# A minibinder for an oxysterol-binding protein

The target is an oxysterol-binding protein from Hyphomicrobiales, or possibly one domain of it.

Target sequence: MRKLILSLALLGLAAVPATAQSIGGTYTVAGTNFDGSSYGGEATITLTSETTCTIHWETGGSSSDGICMRNDNAFSAGYAMGKEIGLVVYKVEKDGSLHGLWTIAGKDGNGTEVLTPKK

Starting binder: MSKKYDFEKKYKIMKEHVKDFSNEDVKAHAKEYKKFAKKLKDEKYKDIAELMAELFEQVLKERS

Predicted starting complex, target first:
């Protein structure tokens, strides 16, 4: 009796239809600071709905936490950085990478950031 | 709330950062951050979500 059910369960799990890839997961971070100097680290995007998320960065020996949302290929996040508020917007690329520009409230300037999916 | 100076600086830079976002995308971001703030229980995230909604609404207002 149990033999038939096991076969169907395996096939069902292998077929995951997705028209747009989920952006939840871990990423390698490569960015530039206001002065053009480079920084790196990791980021983790955790989905909270189809269109909303939280995001955690570990970059340059410190951490930041933000809230985020995506509509199509338009992705944005707002995050706390000590007493500062940071803003970032990304474009979601075909390869799943996110290419963004960020700034800090009350400061002049911006940086760049690329998130590359980890396996 | 009383971050008027910060808004003007953030809006200026964010306007450049979101130039490729359609009005539809900007509206969706403002709406979802309002919903996000309403559903979240953590006060810190609720405050940030409200701020994000205000920024995207400001972007729409300036485009109109």
């Amino acid at each position: 009796m149990r033999k038939l059910i096991l076969s169907l369960a395996l096939l069902g799990l292998a077929a995951v239809p997705a028209t747009a890839q989920s952006i939840g997961g871990t990423y390698t971070v490569a960015g530039t600071n206001f002065d053009g100097s480079s920084y790196g680290g990791e980021a983790t995007i955790t989905l909270t709905s189809e269109t909303t998320c939280t995001i955690h960065w570990e970059t340059g020996g410190s951490s930041s936490d933000g809230i985020c949302m995506r509509n199509d290929n338009a992705f944005s996040a707002g995050y706390a950085m000590g007493k500062e508020i940071g803003l970032v917007v990304y474009k979601v690329e075909k390869d799943g990478s996110l290419h963004g520009l960020w700034t800090i409230a009350g400061k002049d300037g911006n940086g760049t950031e690329v998130l590359t999916p980890k396996k | 709330m009383s971050k008027k100076y910060d808004f003007e600086k953030k809006y200026k830079i964010m306007k450049e950062h979101v130039k490729d976002f359609s009005n539809e995308d900007v509206k969706a971001h403002a709406k979802e951050y309002k919903k996000f703030a309403k559903k979240l229980k953590d006060e810190k995230y609720k405050d940030i979500a409200e701020l994000m909604a205000e920024l995207f609404e400001q972007v729409l207002k300036e485009r109109s």

The site is mostly a surface of strands, where target Ile67, Met69, Leu87 and Val89 offer hydrophobic packing, and target Asn71 and Ser76 offer hydrogen bonds. The 64-residue binder meets it with three helices. All structures and outcomes here are predictions, with no measurements behind them.

Each mutant is made from, and compared with, the best design so far. Only improvements carry forward. Residues belong to the binder unless marked as the target's.

## Helix 2 and its neighbours

Q: With tryptophan in place of Phe21 and phenylalanine in place of His29, is predicted binding stronger or weaker?

A: Weaker. Both new rings touch more target residues, but Phe29 cannot make histidine's hydrogen bonds to target Ser76 and the Ala74 backbone. That loss may outweigh the added packing.

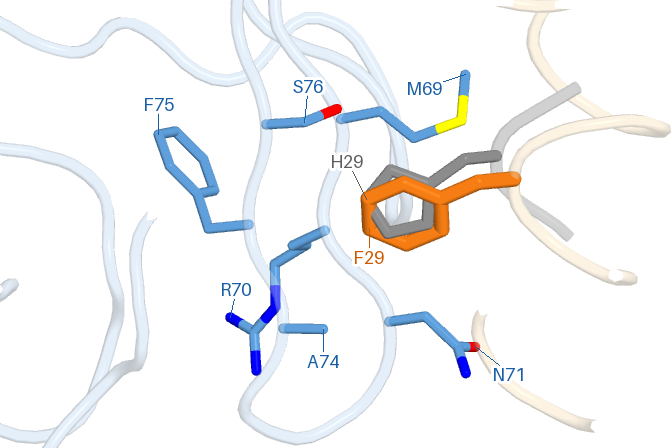
Phenylalanine (orange) in place of His29 (gray), with target residues including Ala74 and Ser76 (blue). The close-ups each come from a single predicted structure, whose polar contacts are dashed; the text counts only contacts that most of the models share.

Q: How would you characterise the predicted effect of valine in place of Phe36?

A: Neutral. Valine hardly reaches target Thr52 and Ile67, so the ring's packing there appears dispensable.

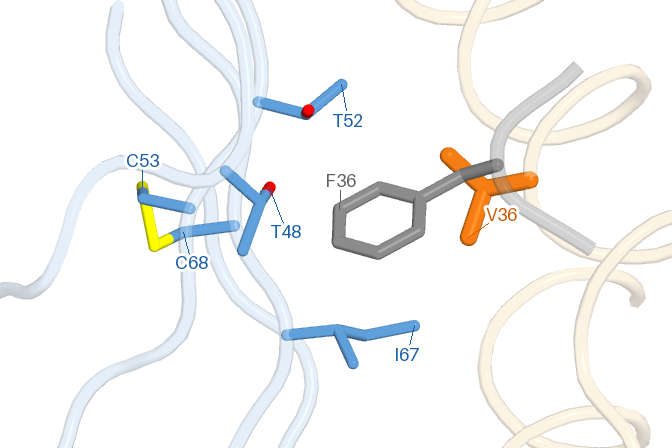
Valine in place of Phe36, near target Thr52 and Ile67.

Q: Does isoleucine in place of Met14 help or hurt predicted binding?

A: Neither. Contact with target Leu87 and Val89 mostly disappears, suggesting that methionine's reach adds little.

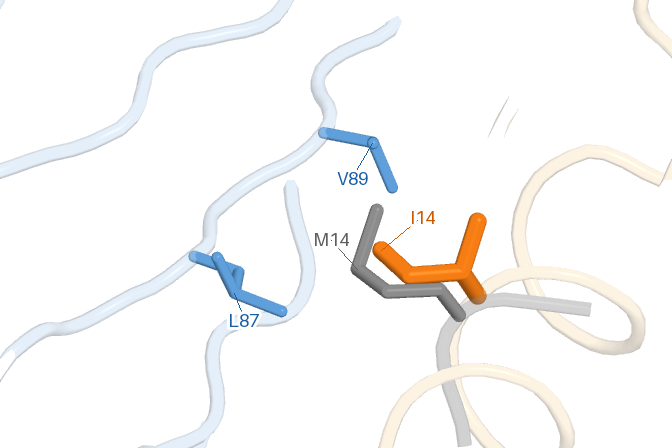
Isoleucine in place of Met14, near target Leu87 and Val89.

Q: With tryptophan, glutamate, proline and phenylalanine in place of Phe21, Tyr33, Leu40 and Tyr45, respectively, is predicted affinity gained or lost?

A: Lost, by a wide margin. No reliable bound arrangement emerges. Glutamate would put charge where Tyr33 covers hydrophobic target Ile67 and Met69, and proline could distort the binder's loop, but neither cause is isolated.

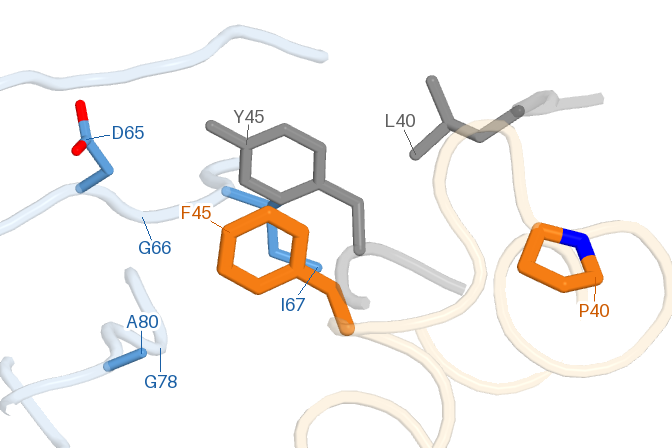
Phenylalanine in place of Tyr45 and proline in place of Leu40, near target Asp65 and Ile67.

## Contacts across the three helices

Q: Would a colleague be justified in expecting poorer binding with methionine in place of His17 and serine in place of Asp25?

A: No, predicted binding is stronger, and both mutations carry forward. Met17 keeps histidine's contacts with target Val89 and Leu101 and adds target Trp102 and Thr103, perhaps because a flexible, nonpolar chain fits there. Ser25 preserves the hydrogen bond to target Asn71.

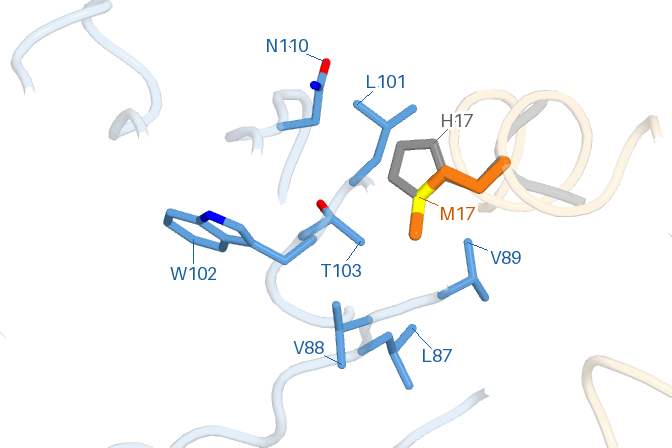
Methionine in place of His17, near target Val89, Leu101 and Trp102.

Q: Is the predicted effect of aspartate in place of Ser25 and leucine in place of Phe36 positive, negative or null?

A: Null. Aspartate also bonds to target Asn71, while Leu36 keeps target Thr52 but leaves target Ile67. This hints that serine contributes little to the preceding gain.

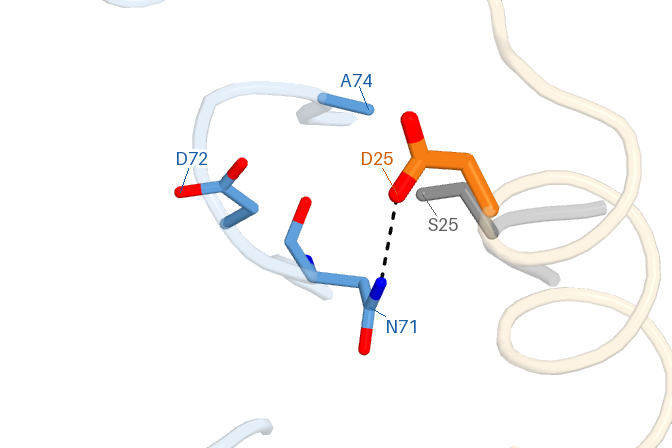
Aspartate in place of Ser25, near target Asn71 and Ala74.

Q: Would valine in place of Tyr33 and leucine in place of Ile48 give a stronger or weaker modelled binder?

A: Far weaker, with no dependable placement on the target. Valine lacks tyrosine's reach and its hydroxyl for bonding to target Ser76. Leucine's different branching may also fit poorly over target Gly78 and Ala80, where Ile48 sits.

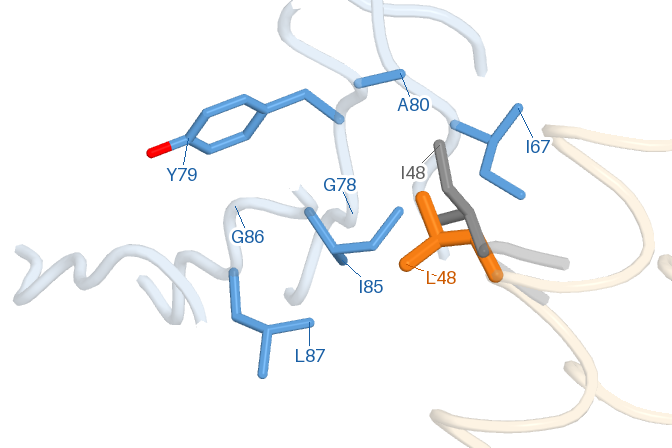
Leucine in place of Ile48, near target Ile67, Gly78 and Ala80.

Q: What is the predicted effect of leucine in place of Lys10?

A: Favourable, and Leu10 joins the best design so far. Lysine touches target Gly106, whereas leucine rests against target Leu87 and Ala105, plausibly burying more hydrophobic surface. Lys9 also regains a salt bridge to target Asp108.

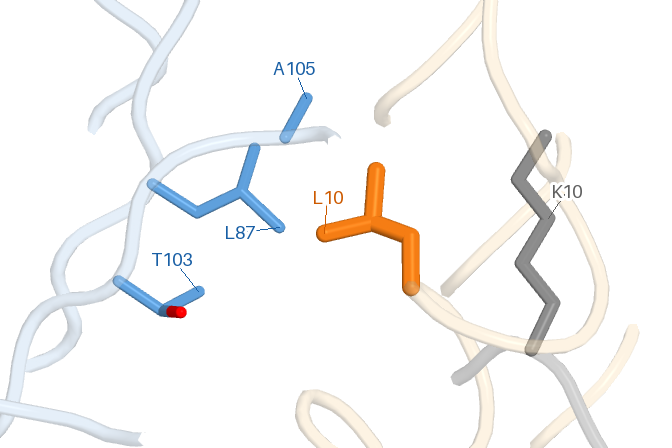
Leucine in place of Lys10, near target Leu87 and Ala105, with the old binder overlaid on the new pose.

## The central strands and their flanks

Q: Does isoleucine in place of His29 help or hurt modelled binding?

A: It hurts. Isoleucine meets only target Asn71, giving up packing against target Met69 and Phe75 and hydrogen bonds to target Ala74 and Ser76. A polar ring seems better suited here.

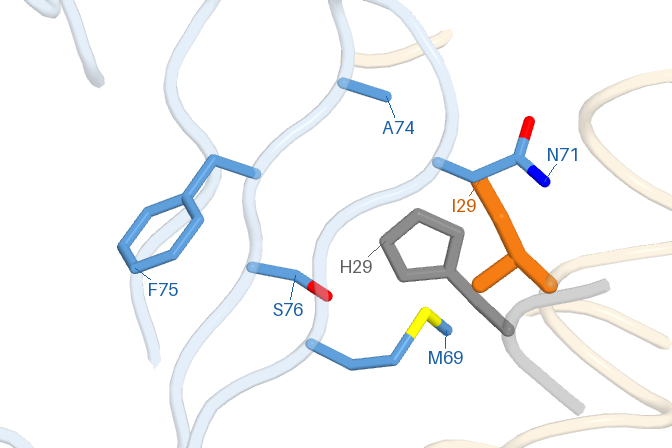
Isoleucine in place of His29, near target Asn71 and Ser76.

Q: Does the mutant with phenylalanine in place of Tyr33 gain or lose predicted affinity?

A: Neither. The hydrogen bonds to target Ser76 vanish, but the ring still covers target Ile67 and Met69. It apparently matters more than the hydroxyl.

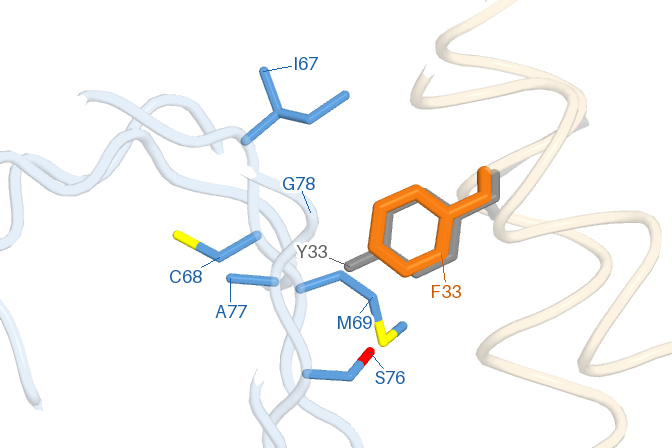
Phenylalanine in place of Tyr33, near target Ile67, Met69 and Ser76.

Q: Should a colleague expect poorer binding with tyrosine in place of Glu32 and methionine in place of Tyr45?

A: No, predicted binding is comparable. Tyr32 touches target Thr52 and Met69, as glutamate does. Met45 loses some packing and a hydrogen bond to the target Asp65 backbone, with no evident net cost.

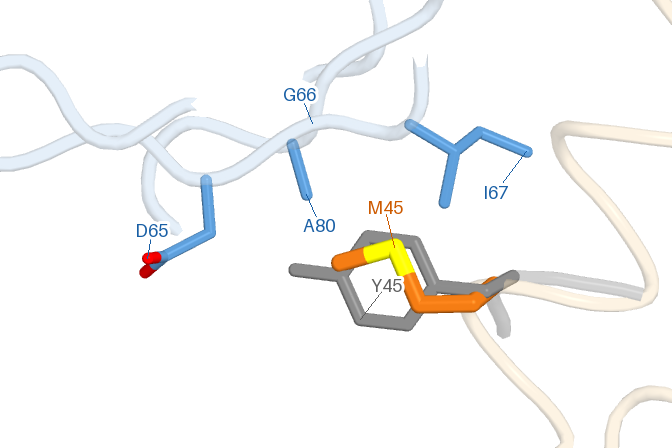
Methionine in place of Tyr45, near target Asp65 and Ile67.

Q: With tyrosine, arginine, alanine and isoleucine in place of Phe21, Glu32, Leu51 and Met52, respectively, is the computed effect positive, negative or null?

A: Negative. Tyr21 and Arg32 add hydrogen bonds to the backbones of target Tyr90 and Arg70, but Ile52 loses methionine's contact with target Ala77 and Gly78. Covering these small residues may take a long side chain, though any of the mutations could be responsible.

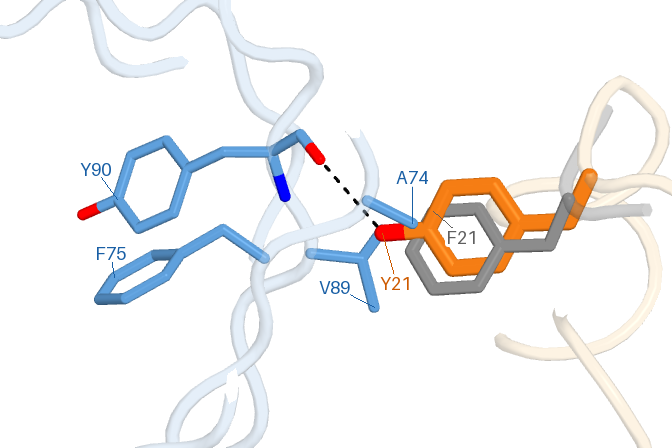
Tyrosine in place of Phe21, near target Ala74 and Tyr90.

Q: With leucine, alanine, glutamate and arginine in place of Met17, Tyr45, Ile48 and Phe56, respectively, is predicted binding stronger or weaker?

A: Much weaker, and the complex cannot be modelled reliably. One possible cause is burying charge where Ile48 meets target Ile67 and Ile85, or where Phe56 meets target Ser76.

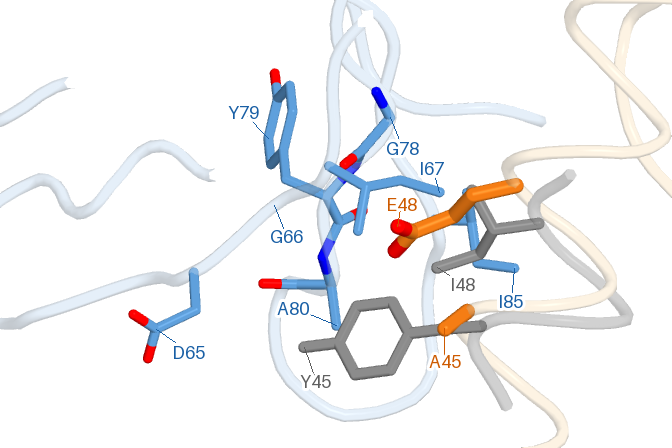
Glutamate in place of Ile48 and alanine in place of Tyr45, near target Ile67 and Ile85.

Q: How would you describe the computed effect of leucine in place of His29?

A: Unfavourable. Leucine touches target Met69 and Asn71 but, like isoleucine and phenylalanine, cannot supply histidine's hydrogen bonds. That shared loss probably explains the pattern.

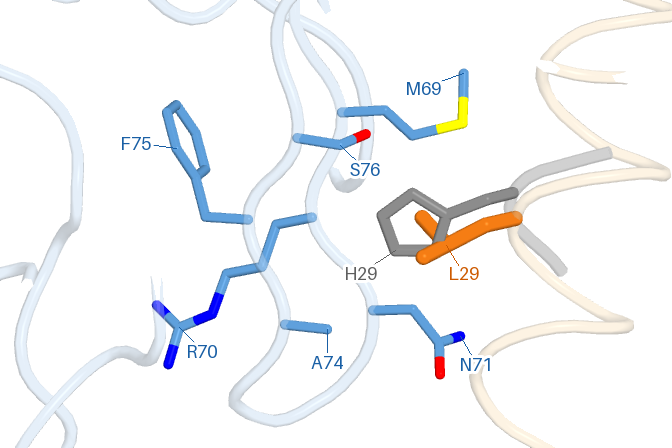
Leucine in place of His29, near target Met69, Asn71 and Ser76.

## Helix 1 and the surrounding contacts

Q: Do valine in place of Ile13 and methionine in place of Tyr45 help or hurt predicted binding?

A: Neither. Val13 still reaches target Thr103, and Met45 lies against target Asp65 and Ile67. Tyrosine's hydrogen bond again looks optional.

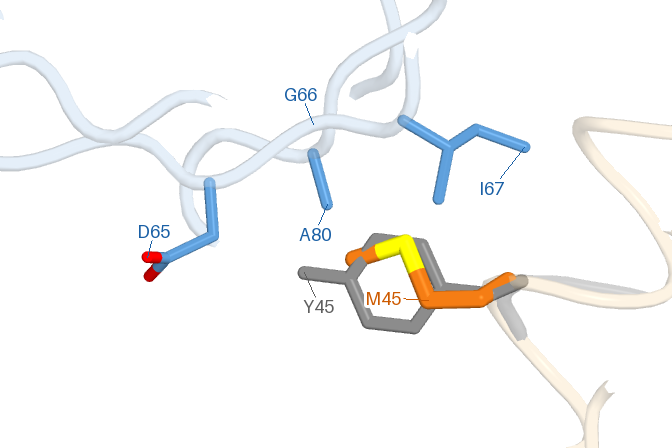
Methionine in place of Tyr45, near target Asp65, Ile67 and Ala80.

Q: With isoleucine in place of Leu51, does the binder gain or lose computed affinity?

A: Neither. Both side chains only graze target Ile85, so little seems to be at stake.

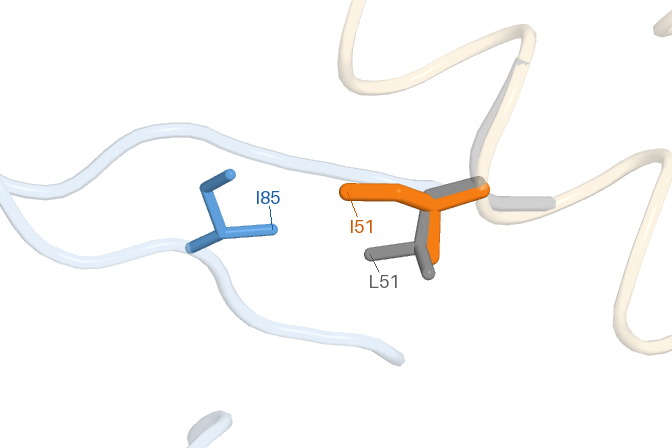
Isoleucine in place of Leu51, near target Ile85.

Q: Should a colleague expect poorer binding with isoleucine, lysine, tyrosine and arginine in place of Met17, Tyr33, Lys44 and Phe56, respectively?

A: Yes, predicted binding is far poorer, and no trustworthy complex emerges. Lys33 and Arg56 replace rings beside target Ser76 with charges that may be costly to bury, although the other mutations could contribute.

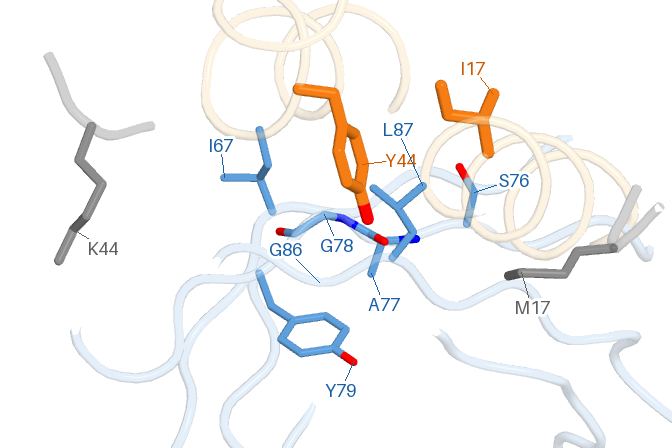
Isoleucine in place of Met17 and tyrosine in place of Lys44, overlaid on the earlier pose, with target Ile67, Ser76 and Leu87.

Q: Is the predicted effect of phenylalanine in place of Leu10 and glutamine in place of Glu32 positive, negative or null?

A: Null. Phe10 keeps leucine's contacts and spreads to others, including target Ile85 and Thr103, while Gln32 packs as glutamate does. Ile48 loses target Ile67 and Ala80, possibly offsetting the gain.

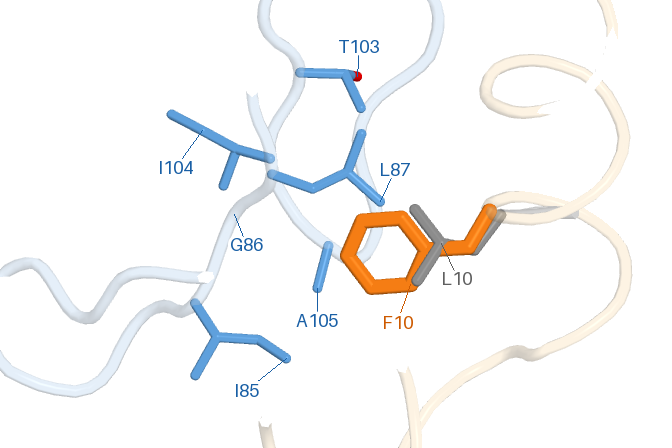
Phenylalanine in place of Leu10, near target Ile85, Leu87 and Ala105.

Q: With glycine, asparagine, lysine and leucine in place of Met17, Ser25, Ala28 and Phe36, respectively, is predicted binding stronger or weaker?

A: Stronger, and all four mutations are kept. Asn25 retains the bond to target Asn71 and adds contact with target Ala74, while Lys28 extends to target Met69. Yet Gly17 gives up nearly all of methionine's packing, and Leu36 keeps only target Thr52. The contacts do not clearly explain the gain.

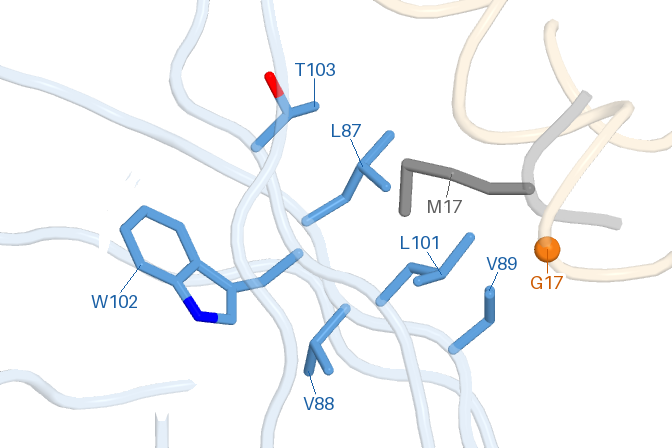
Glycine in place of Met17, near target Val89 and Leu101.

## The whole interface

The best design overall carries Leu10, Gly17, Asn25, Lys28 and Leu36, and is predicted to bind far better than the starting binder.

Final sequence: MSKKYDFEKLYKIMKEGVKDFSNENVKKHAKEYKKLAKKLKDEKYKDIAELMAELFEQVLKERS

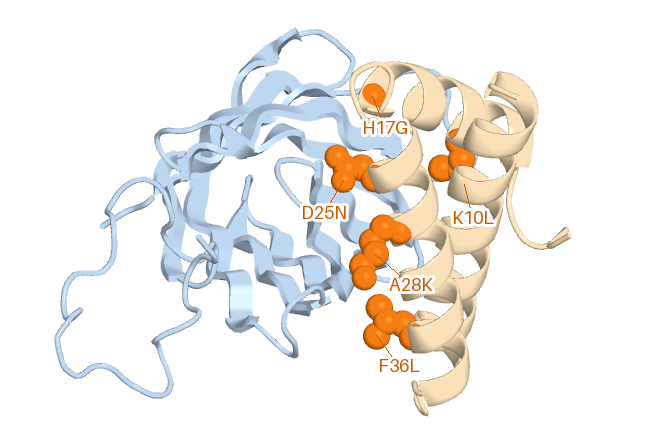
The final complex, with the target pale blue, the binder pale orange and the changed side chains as orange spheres.

The predictions favour histidine at binder position 29, hydrogen-bonded to target Ala74 and Ser76, and a hydrophobic residue at 10, against target Leu87 and Ala105. Single mutations support both. They also suggest an aromatic ring at 33, over target Ile67 and Met69. Less directly, they support keeping Ile48, Met52 and Phe56 along the strands, and a hydrogen-bonding side chain at 25 for target Asn71.

Binder positions 14, 17, 32, 36, 45 and 51 tolerate some change. Avoid nonpolar replacements for His29, and be wary of charge at 33, 48 or 56, which appears only in combinations with large predicted losses. Extra contacts alone do not ensure a better design.